# Single Swaps in an Antibody Fv Against a CBM6 Domain-Containing Protein

The target is a CBM6 domain-containing protein from an unclassified Acidobacteriota bacterium. The binder is an antibody Fv, made of a heavy-chain domain (VH) and a light-chain domain (VL).

Target sequence: MSIEGEAGSGDGQVRQRSRASGGQTVHLGPGERRSWMMKVGATEQAYALAVTYSNGKEGENEIIRVMVDGSLTRSFQNRDSGDSIEGWNVFVTDPAGTSMLRSGSHTIALEVEGGDGCVEIDLLTLTPTGGAF

Starting design: VH: EVQLQESGPSLVKPSQTLSLTCSVTGDSSRYLKWSWIRKFPGNKLEYMGYIDYEGDTEYHPSLKSRISITRDTSKNQHYLQLSSVTTEDTATYYCANANFDYWGEGTLVTVSA VL: DIVLTQSPATLSVTPGDSVSLSCRASQSVHEFLHWYQQKSHESPRLLIKYIDELESGIPSRFSGSGSGTDFTLSINSVETEDFGMYFCQQSVDQIRTFGGGTKLEIK

Computed backbone of the complex, before any changes:
């Protein structure tokens, strides 16, 4: 199951990116946080979270903190998705942790660490562990 | 270590354009978003709008017809223009980043005939 | 616009008292509720972000609580440096709004 980056609440500015899912992303700058409410199935089970994003700027990459239901579950360093201008319209998908989730609504939040970097969030995806099928 | 400082005239006549500069010094990220907030007599704070790292703006709807926020990244400055001012625009004007964790010292602008 | 209503408008206390300041939102702001202090002749300063996350350098006598539409800033044992204005602010959407403020003053 997936949710578009612009469907969240909190910080961020919507961008138009022709190659993004739904044609839009949300830009998060240093120290900014955005959250999404995602509903999962009937049975408690493990879910893998994946984040699809762009980062067109070469140089330093920022740390993205991932929180599930208010608790930090992991941090990851985003990658460059391309160079210069076109990189903001090129997307990569990275794993962002695994959590045991009961049925119902859960809050997923991303926070960009302070500093000088940013990211554009296209999509968040929850997949049951082993649910490649 | 980031410092913001507002500058501009302290007195503006009705119907004129209010113009302010925010100067940023110290370490700063070029991806920070810059905003303007004003505080009216009586302690009411009003968010006015921001400009982002690509130069795109978003304005409070009540000000959208009169406000312009621009920037000069080579000077580390951003600017507020508010046209057609009235005495109700008398306020202390602050610049800040979009998360409001860096604030300028504020500058009082009085609109009076 | 999301309206934030702060109460009381003024709170007169003696140093050493413990106090609570209220902020009520016209609709849910989820966790996107922040608190600022503004002392006389100073700019606003962030105290608490996201309901209860204390900003670096802020004394532990400050705390935040609440959810959804009803939020509280608490100061345990007010010190003389704490007198001034306190504002809540929401960032749940692009149009940020502030509460009307509570003035904390010496009795």
């Amino acid at each position: 199951m997936s949710i578009e980056g612009e469907a969240g609440s909190g910080d961020g500015q919507v961008r138009q990116r022709s190659r993004a899912s739904g044609g839009q992303t949300v830009h998060l700058g240093p120290g900014e946080r955005r959250s999404w409410m995602m509903k999962v199935g009937a049975t408690e089970q493990a879910y893998a979270l994946a984040v699809t994003y762009s980062n067109g700027k070469e140089g330093e990459n920022e740390i993205i903190r991932v929180m599930v239901d208010g608790s930090l579950t992991r941090s990851f360093q985003n990658r460059d998705s391309g160079d210069s201008i076109e990189g903001w319209n090129v997307f990569v998908t990275d794993p962002a942790g695994t959590s045991m989730l009961r049925s119902g609504s859960h809050t997923i939040a991303l926070e960009v660490e302070g500093g000088d970097g940013c990211v554009e969030i296209d999509l968040l995806t929850l997949t049951p562990t082993g649910g490649a099928f | 270590e980031v410092q913001l400082q507002e500058s501009g005239p302290s007195l503006v006549k009705p119907s004129q354009t209010l113009s302010l500069t925010c100067s940023v010094t110290g370490d700063s990220s070029r991806y920070l978003k810059w905003s303007w907030i004003r505080k009216f007599p009586g302690n009411k704070l009003e968010y006015m709008g921001y400009i982002d790292y690509e130069g795109d703006t978003e304005y409070h709807p009540s000000l959208k017809s009169r406000i312009s926020i621009t920037r000069d990244t080579s000077k580390n400055q951003h600017y507020l223009q508010l046209s057609s001012v009235t005495t109700e625009d008398t306020a202390t004007y602050y610049c800040a980043n979009a998360n409001f964790d860096y604030w300028g010292e504020g500058t009082l602008v009085t609109v009076s005939a | 616009d999301i309206v934030l209503t702060q109460s009381p408008a003024t709170l007169s206390v003696t140093p050493g008292d413990s106090v609570s300041l209220s902020c009520r939102a016209s609709q849910s702001v989820h966790e996107f509720l922040h608190w600022y202090q503004q002392k006389s002749h100073e700019s606003p300063r962030l105290l608490i972000k996201y309901i209860d996350e204390l900003e670096s350098g802020i004394p532990s006598r400050f705390s935040g609580s609440g959810s959804g539409t009803d939020f509280t800033l608490s100061i345990n044992s007010v010190e003389t440096e704490d007198f001034g204005m306190y504002f809540c602010q929401q960032s749940v959407d692009q149009i940020r709004t502030f509460g009307g403020g509570t003035k904390l003053e010496i009795k």

Residues are numbered sequentially along each chain shown, not by an antibody convention. Nothing here was tested at the bench: the structures and all effects on binding are a model's predictions.

## The site and the starting interface

The modelled site mixes charges. Basic residues R15, R17, R33 and R34 lie near acidic D11, E32 and D116, with small polar or flexible residues such as S9, G10, G12 and S35 between them.

In the starting design, VH covered one side. D52, E54 and D56 in CDR-H2 formed salt bridges with the target's R15, and E54 also reached R17. Y53 packed against R15 and H27. In CDR-H1, K33 paired with the target's E32, while N99 in CDR-H3 hydrogen-bonded to the backbone of G31.

VL covered the other side. Y50 in CDR-L2 hydrogen-bonded to the target's D11 and packed on R33, which also formed a salt bridge with VL E53. In CDR-L3, V92 shared a backbone-to-backbone hydrogen bond with G10, and R96 formed a salt bridge with D11.

Each mutant below carried one swap and was compared with the working design, meaning the best design up to that point.

## VL V92Y

The first mutant replaced V92, in CDR-L3, with tyrosine. Its predicted affinity decreased, so the starting design remained the working design. The backbone hydrogen bond to the target's G10 survived, and the new ring packed on S9. Elsewhere, the hydrogen bonds from VH N99 to G31 and from VL Q94 to G12 were lost. The extra bulk of tyrosine may have disturbed a closely fitted loop, though the local contacts alone do not show why the swap cost affinity.

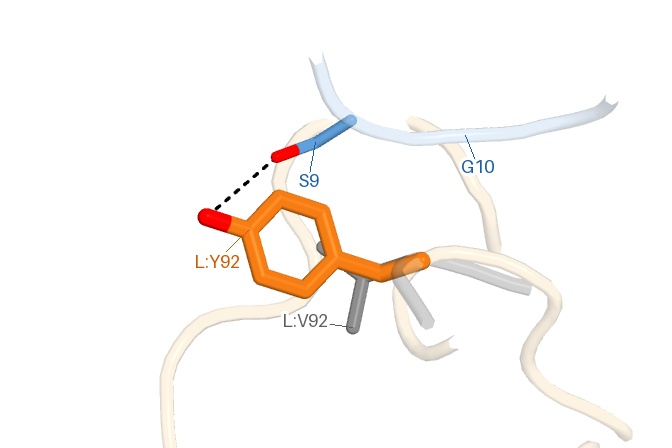
VL V92Y near the target's S9 and G10, with the old side chain in gray, the new one in orange and the target's residues in blue. The close-ups each come from a single predicted structure, whose polar contacts are dashed; only those that persist from model to model count as bonds in the text.

## VL Y50W

Here Y50, in CDR-L2, became tryptophan. Predicted affinity fell sharply, and the working design was unchanged. The tyrosine had hydrogen-bonded to the target's D11 and packed on R33. The model could not place the tryptophan reliably, so its contacts cannot be read. A plausible reason is that tryptophan is larger and lacks tyrosine's hydroxyl.

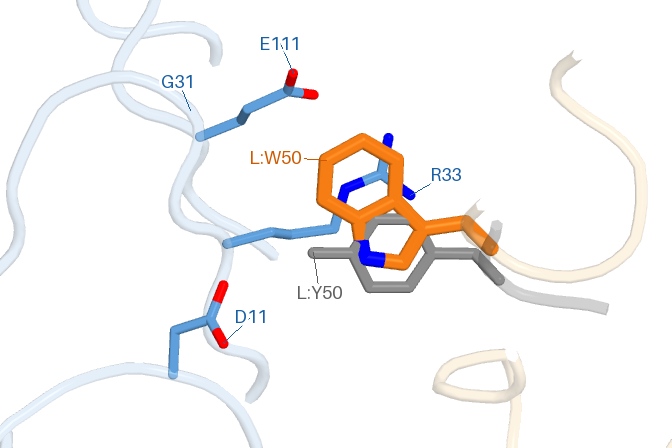
VL Y50W, drawn with the target's D11, G31, R33 and E111.

## VL H30E

This mutant exchanged H30, in CDR-L1, for glutamate. It scored above the working design and replaced it. H30 had made no lasting contact with the target, whereas E30 formed hydrogen bonds with S9 and S35. Some VH contacts were lost at the same time, including the one between N99 and the backbone of G31. The likely benefit is that a charged, strongly polar side chain suited the two serine hydroxyls better than histidine did.

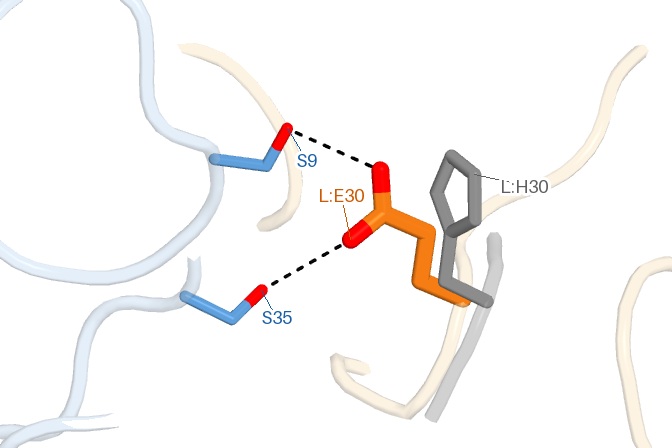
VL H30E beside the target's S9 and S35.

## VL R96T

With E30 in place, R96 in CDR-L3 was swapped for threonine. The mutant scored below the working design, which was kept. In this round's model, R96 only grazed the stretch from G10 to Q13, and T96 held no lasting contact at all. Threonine is shorter and uncharged, so the loss may reflect the removal of a positive charge near the target's acidic D11.

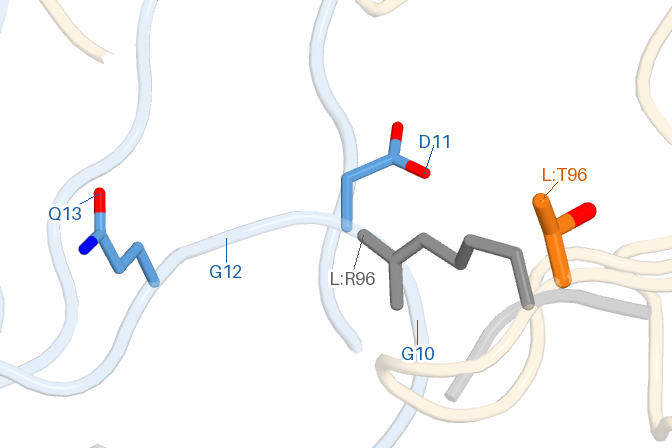
VL R96T, with the target's G10, D11, G12 and Q13.

## VL Y50A

Alanine was placed at VL position 50. There was a large drop in predicted affinity, and the working design stood. Y50 had hydrogen-bonded to D11 and to the backbone of R33 while packing on the R33 side chain; A50 made only slight contact with R33. Several new VH contacts appeared, among them K33 packing on E32, but they did not make up the loss. Alanine removes both the aromatic ring and the hydroxyl, which probably accounts for much of it.

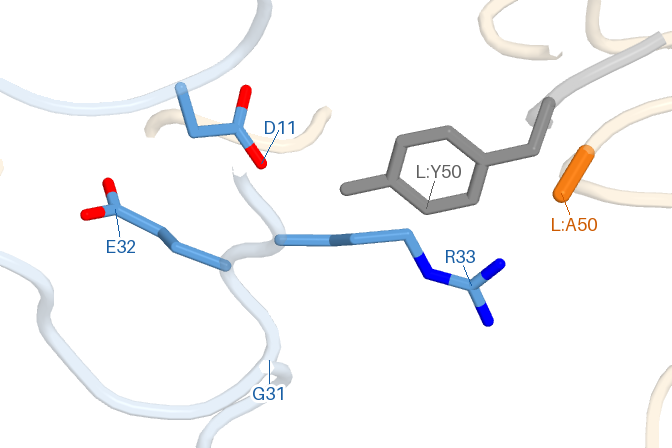
VL Y50A, with the target's D11, G31, E32 and R33.

## VL Y50P

Proline was the next swap at the same position. Again predicted affinity fell by a large margin, leaving the working design in place. The model gave no dependable placement for P50, so nothing can be said about its contacts. Like alanine, proline has neither an aromatic ring nor a hydroxyl, and that shared lack is the simplest explanation.

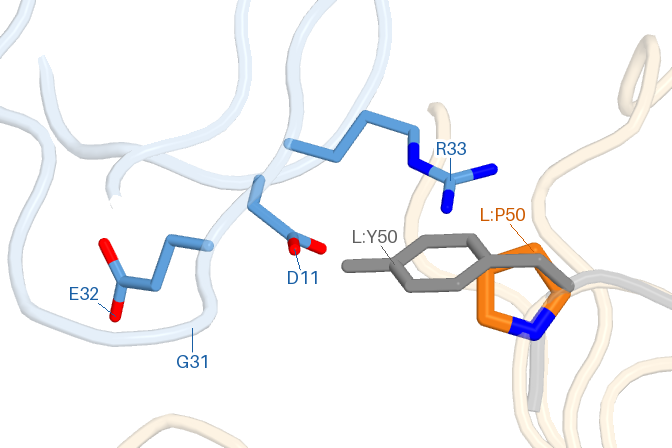
VL Y50P, laid onto the earlier design's pose, with the target's D11, G31, E32 and R33.

## VH S29D

This mutant put aspartate in place of S29, in CDR-H1. Predicted affinity was essentially unchanged, and the swap was not carried forward. S29 had touched the target's K57 and D116 only lightly, and D29 settled against neither. An acidic side chain would be attracted to K57 but repelled by D116, and those effects may have roughly cancelled.

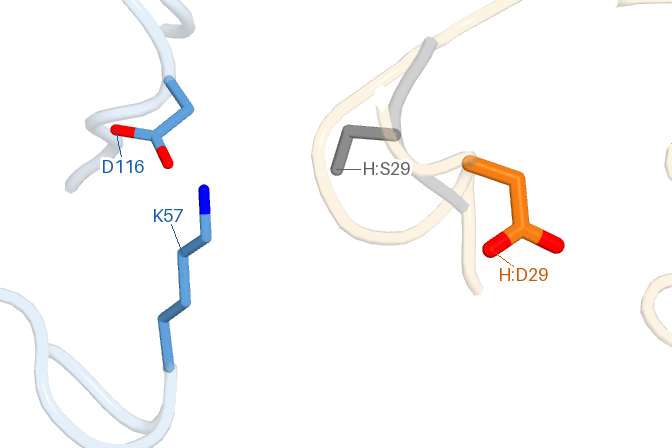
VH S29D near the target's K57 and D116.

## VL Y50F

Phenylalanine keeps tyrosine's ring and drops only its hydroxyl. The mutant's predicted affinity decreased, though less drastically than with tryptophan, alanine or proline, and the working design was retained. F50 still packed on the target's R33 but lost the hydrogen bonds to D11 and to the R33 backbone. A new salt bridge between VL R96 and D11 did not rescue it. The comparison suggests that the hydroxyl matters in its own right.

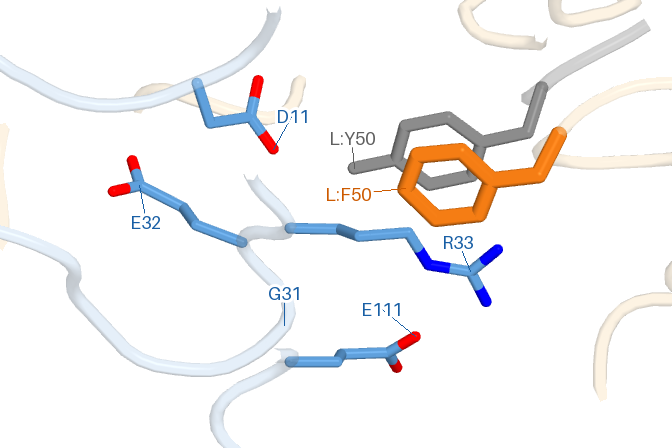
VL Y50F, with the target's D11, G31, E32, R33 and E111.

## VH N99T

In CDR-H3, N99 was replaced by threonine. Predicted affinity rose, and the mutant became the new working design, now carrying both VL E30 and VH T99. N99 had brushed against P30, G31 and E32, while T99 packed on E32. VH K33 also shifted from Q13 to pack on E32, although VL Y50 lost its hydrogen bond to D11. Threonine's methyl group may have offered better packing than asparagine's polar amide.

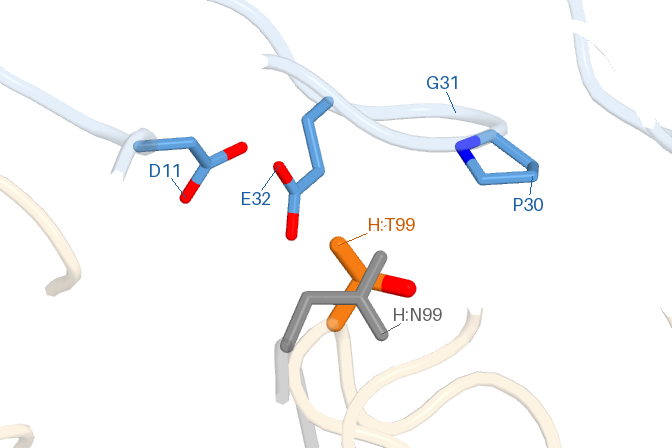
VH N99T beside the target's D11, P30, G31 and E32.

## VL V92Y, on the new working design

The V92 swap was then repeated in the new background. Once more the mutant scored below the working design, which did not change. Y92 kept the backbone hydrogen bond to G10 and packed on S9, as before. VL Y50 and S91 gained hydrogen bonds, while E30 lost its bond to S9 and VH K33 no longer packed on E32. The added contacts did not translate into a gain, which again fits a position where bulk is unwelcome.

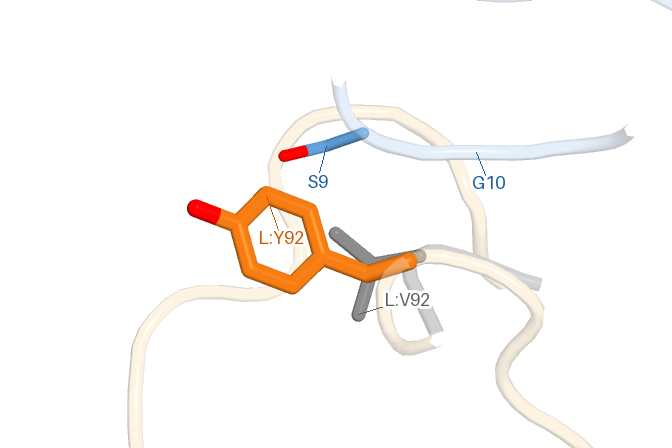
VL V92Y on the later background, with the target's S9 and G10.

## VH R30K

Lysine replaced R30 in CDR-H1. Predicted affinity held level, and the working design was kept. Neither side chain made a lasting contact with the target. The two carry the same positive charge, so a neutral result is unsurprising. The modelled packing of T99 on E32 disappeared here without a penalty, a reminder not to lean too heavily on any single contact.

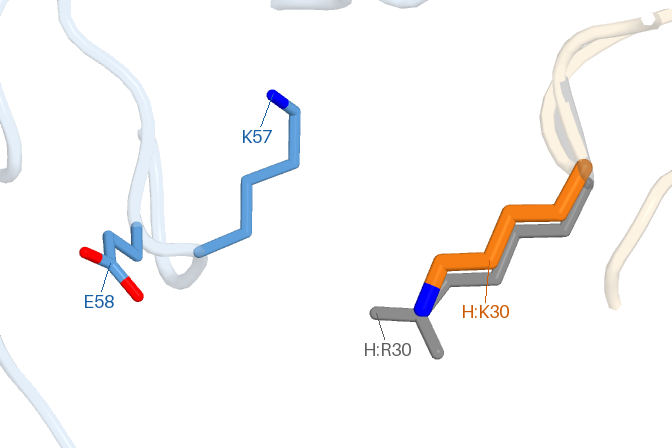
VH R30K, with the target's K57 and E58.

## VH Y53D

At position 53 of CDR-H2, tyrosine gave way to aspartate. The mutant scored neither clearly above nor clearly below the working design, so Y53 stayed. Y53 had packed on R15 and H27; D53 instead hydrogen-bonded to H27 and packed on C118. Nearby, E54 no longer packed on R15. Presumably the new polar contact offset the lost aromatic packing.

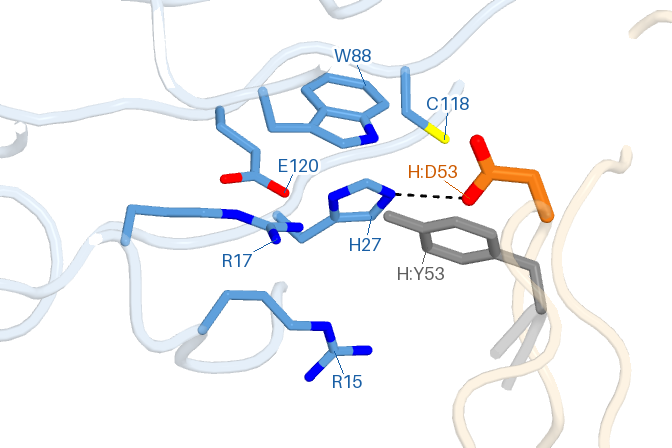
VH Y53D, with the target's R15, R17, H27, W88, C118 and E120.

## VL R96K

This swap changed R96 to lysine, which keeps the positive charge. Predicted affinity was about the same, and the working design was unaltered. The salt bridge between R96 and D11 vanished from the model, while VL Y50 regained its hydrogen bond to D11. Set beside the poorer result for threonine, this suggests that positive charge near D11 matters more than one exact pairing.

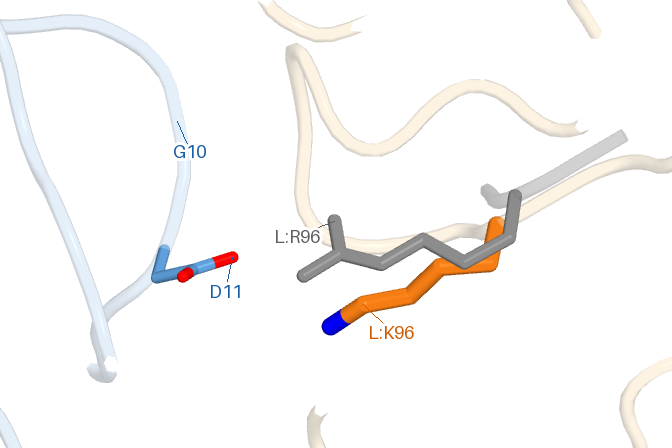
VL R96K near the target's G10 and D11.

## VH K33R

The last mutant changed K33, in CDR-H1, to arginine. Its predicted affinity fell, and the working design stood. R33 kept the salt bridge with the target's E32, packed on Q13 and hydrogen-bonded to H27. Against that, S29 no longer packed on D116, Y31 no longer packed on C118, and VL R96 lost its salt bridge with D11. The contacts at position 33 do not explain the result; arginine's greater size may have fitted less well.

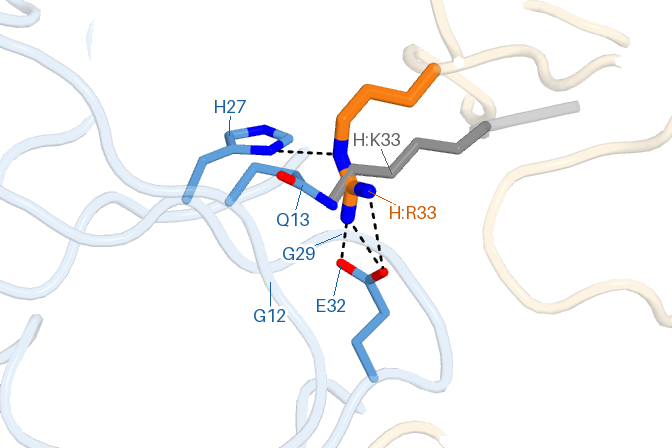
VH K33R, with the target's G12, Q13, H27, G29 and E32.

## The final design

The best design overall was the one carrying VL H30E and VH N99T. Its predicted affinity was far above that of the starting design, although the model was only moderately sure of its interface.

Final design: VH: EVQLQESGPSLVKPSQTLSLTCSVTGDSSRYLKWSWIRKFPGNKLEYMGYIDYEGDTEYHPSLKSRISITRDTSKNQHYLQLSSVTTEDTATYYCANATFDYWGEGTLVTVSA VL: DIVLTQSPATLSVTPGDSVSLSCRASQSVEEFLHWYQQKSHESPRLLIKYIDELESGIPSRFSGSGSGTDFTLSINSVETEDFGMYFCQQSVDQIRTFGGGTKLEIK

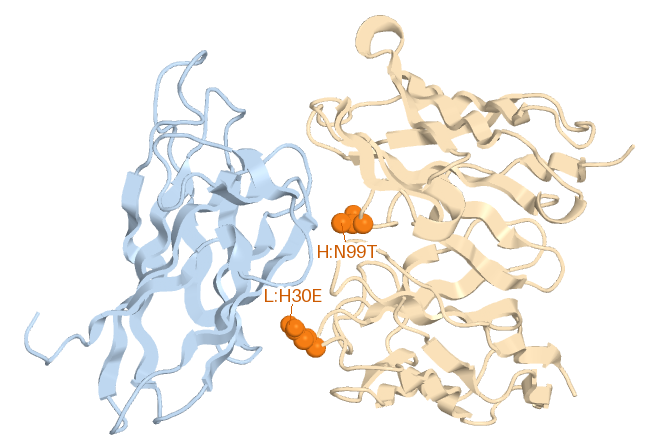
The whole final complex, with the target in pale blue, the binder in pale orange and the side chains that differ from the start as orange spheres.

## What this target wants from a binder

The clearest lesson concerns VL position 50, beside the target's D11 and R33. The predictions favor tyrosine: phenylalanine cost affinity, and tryptophan, alanine and proline cost far more. Both ring and hydroxyl seem to count, even though the hydrogen bond to D11 came and went between models.

At VL position 30, glutamate suits the polar patch around S9 and S35. At VL position 96, a positive charge near D11 is favored, from either arginine or lysine, and threonine is best avoided. VL position 92 is better left as valine, since tyrosine lowered predicted affinity in both backgrounds.

On VH, threonine at position 99 is favored over asparagine next to E32, and lysine at position 33 over arginine, even though both can pair with E32. Positions 29, 30 and 53 tolerated the swaps tried there, so they look like places to adjust other properties. VH D52 and E54, and VL E53, form modelled salt bridges with the target's arginines. They were never varied, but their acidic charge makes good chemical sense and is worth keeping until tested.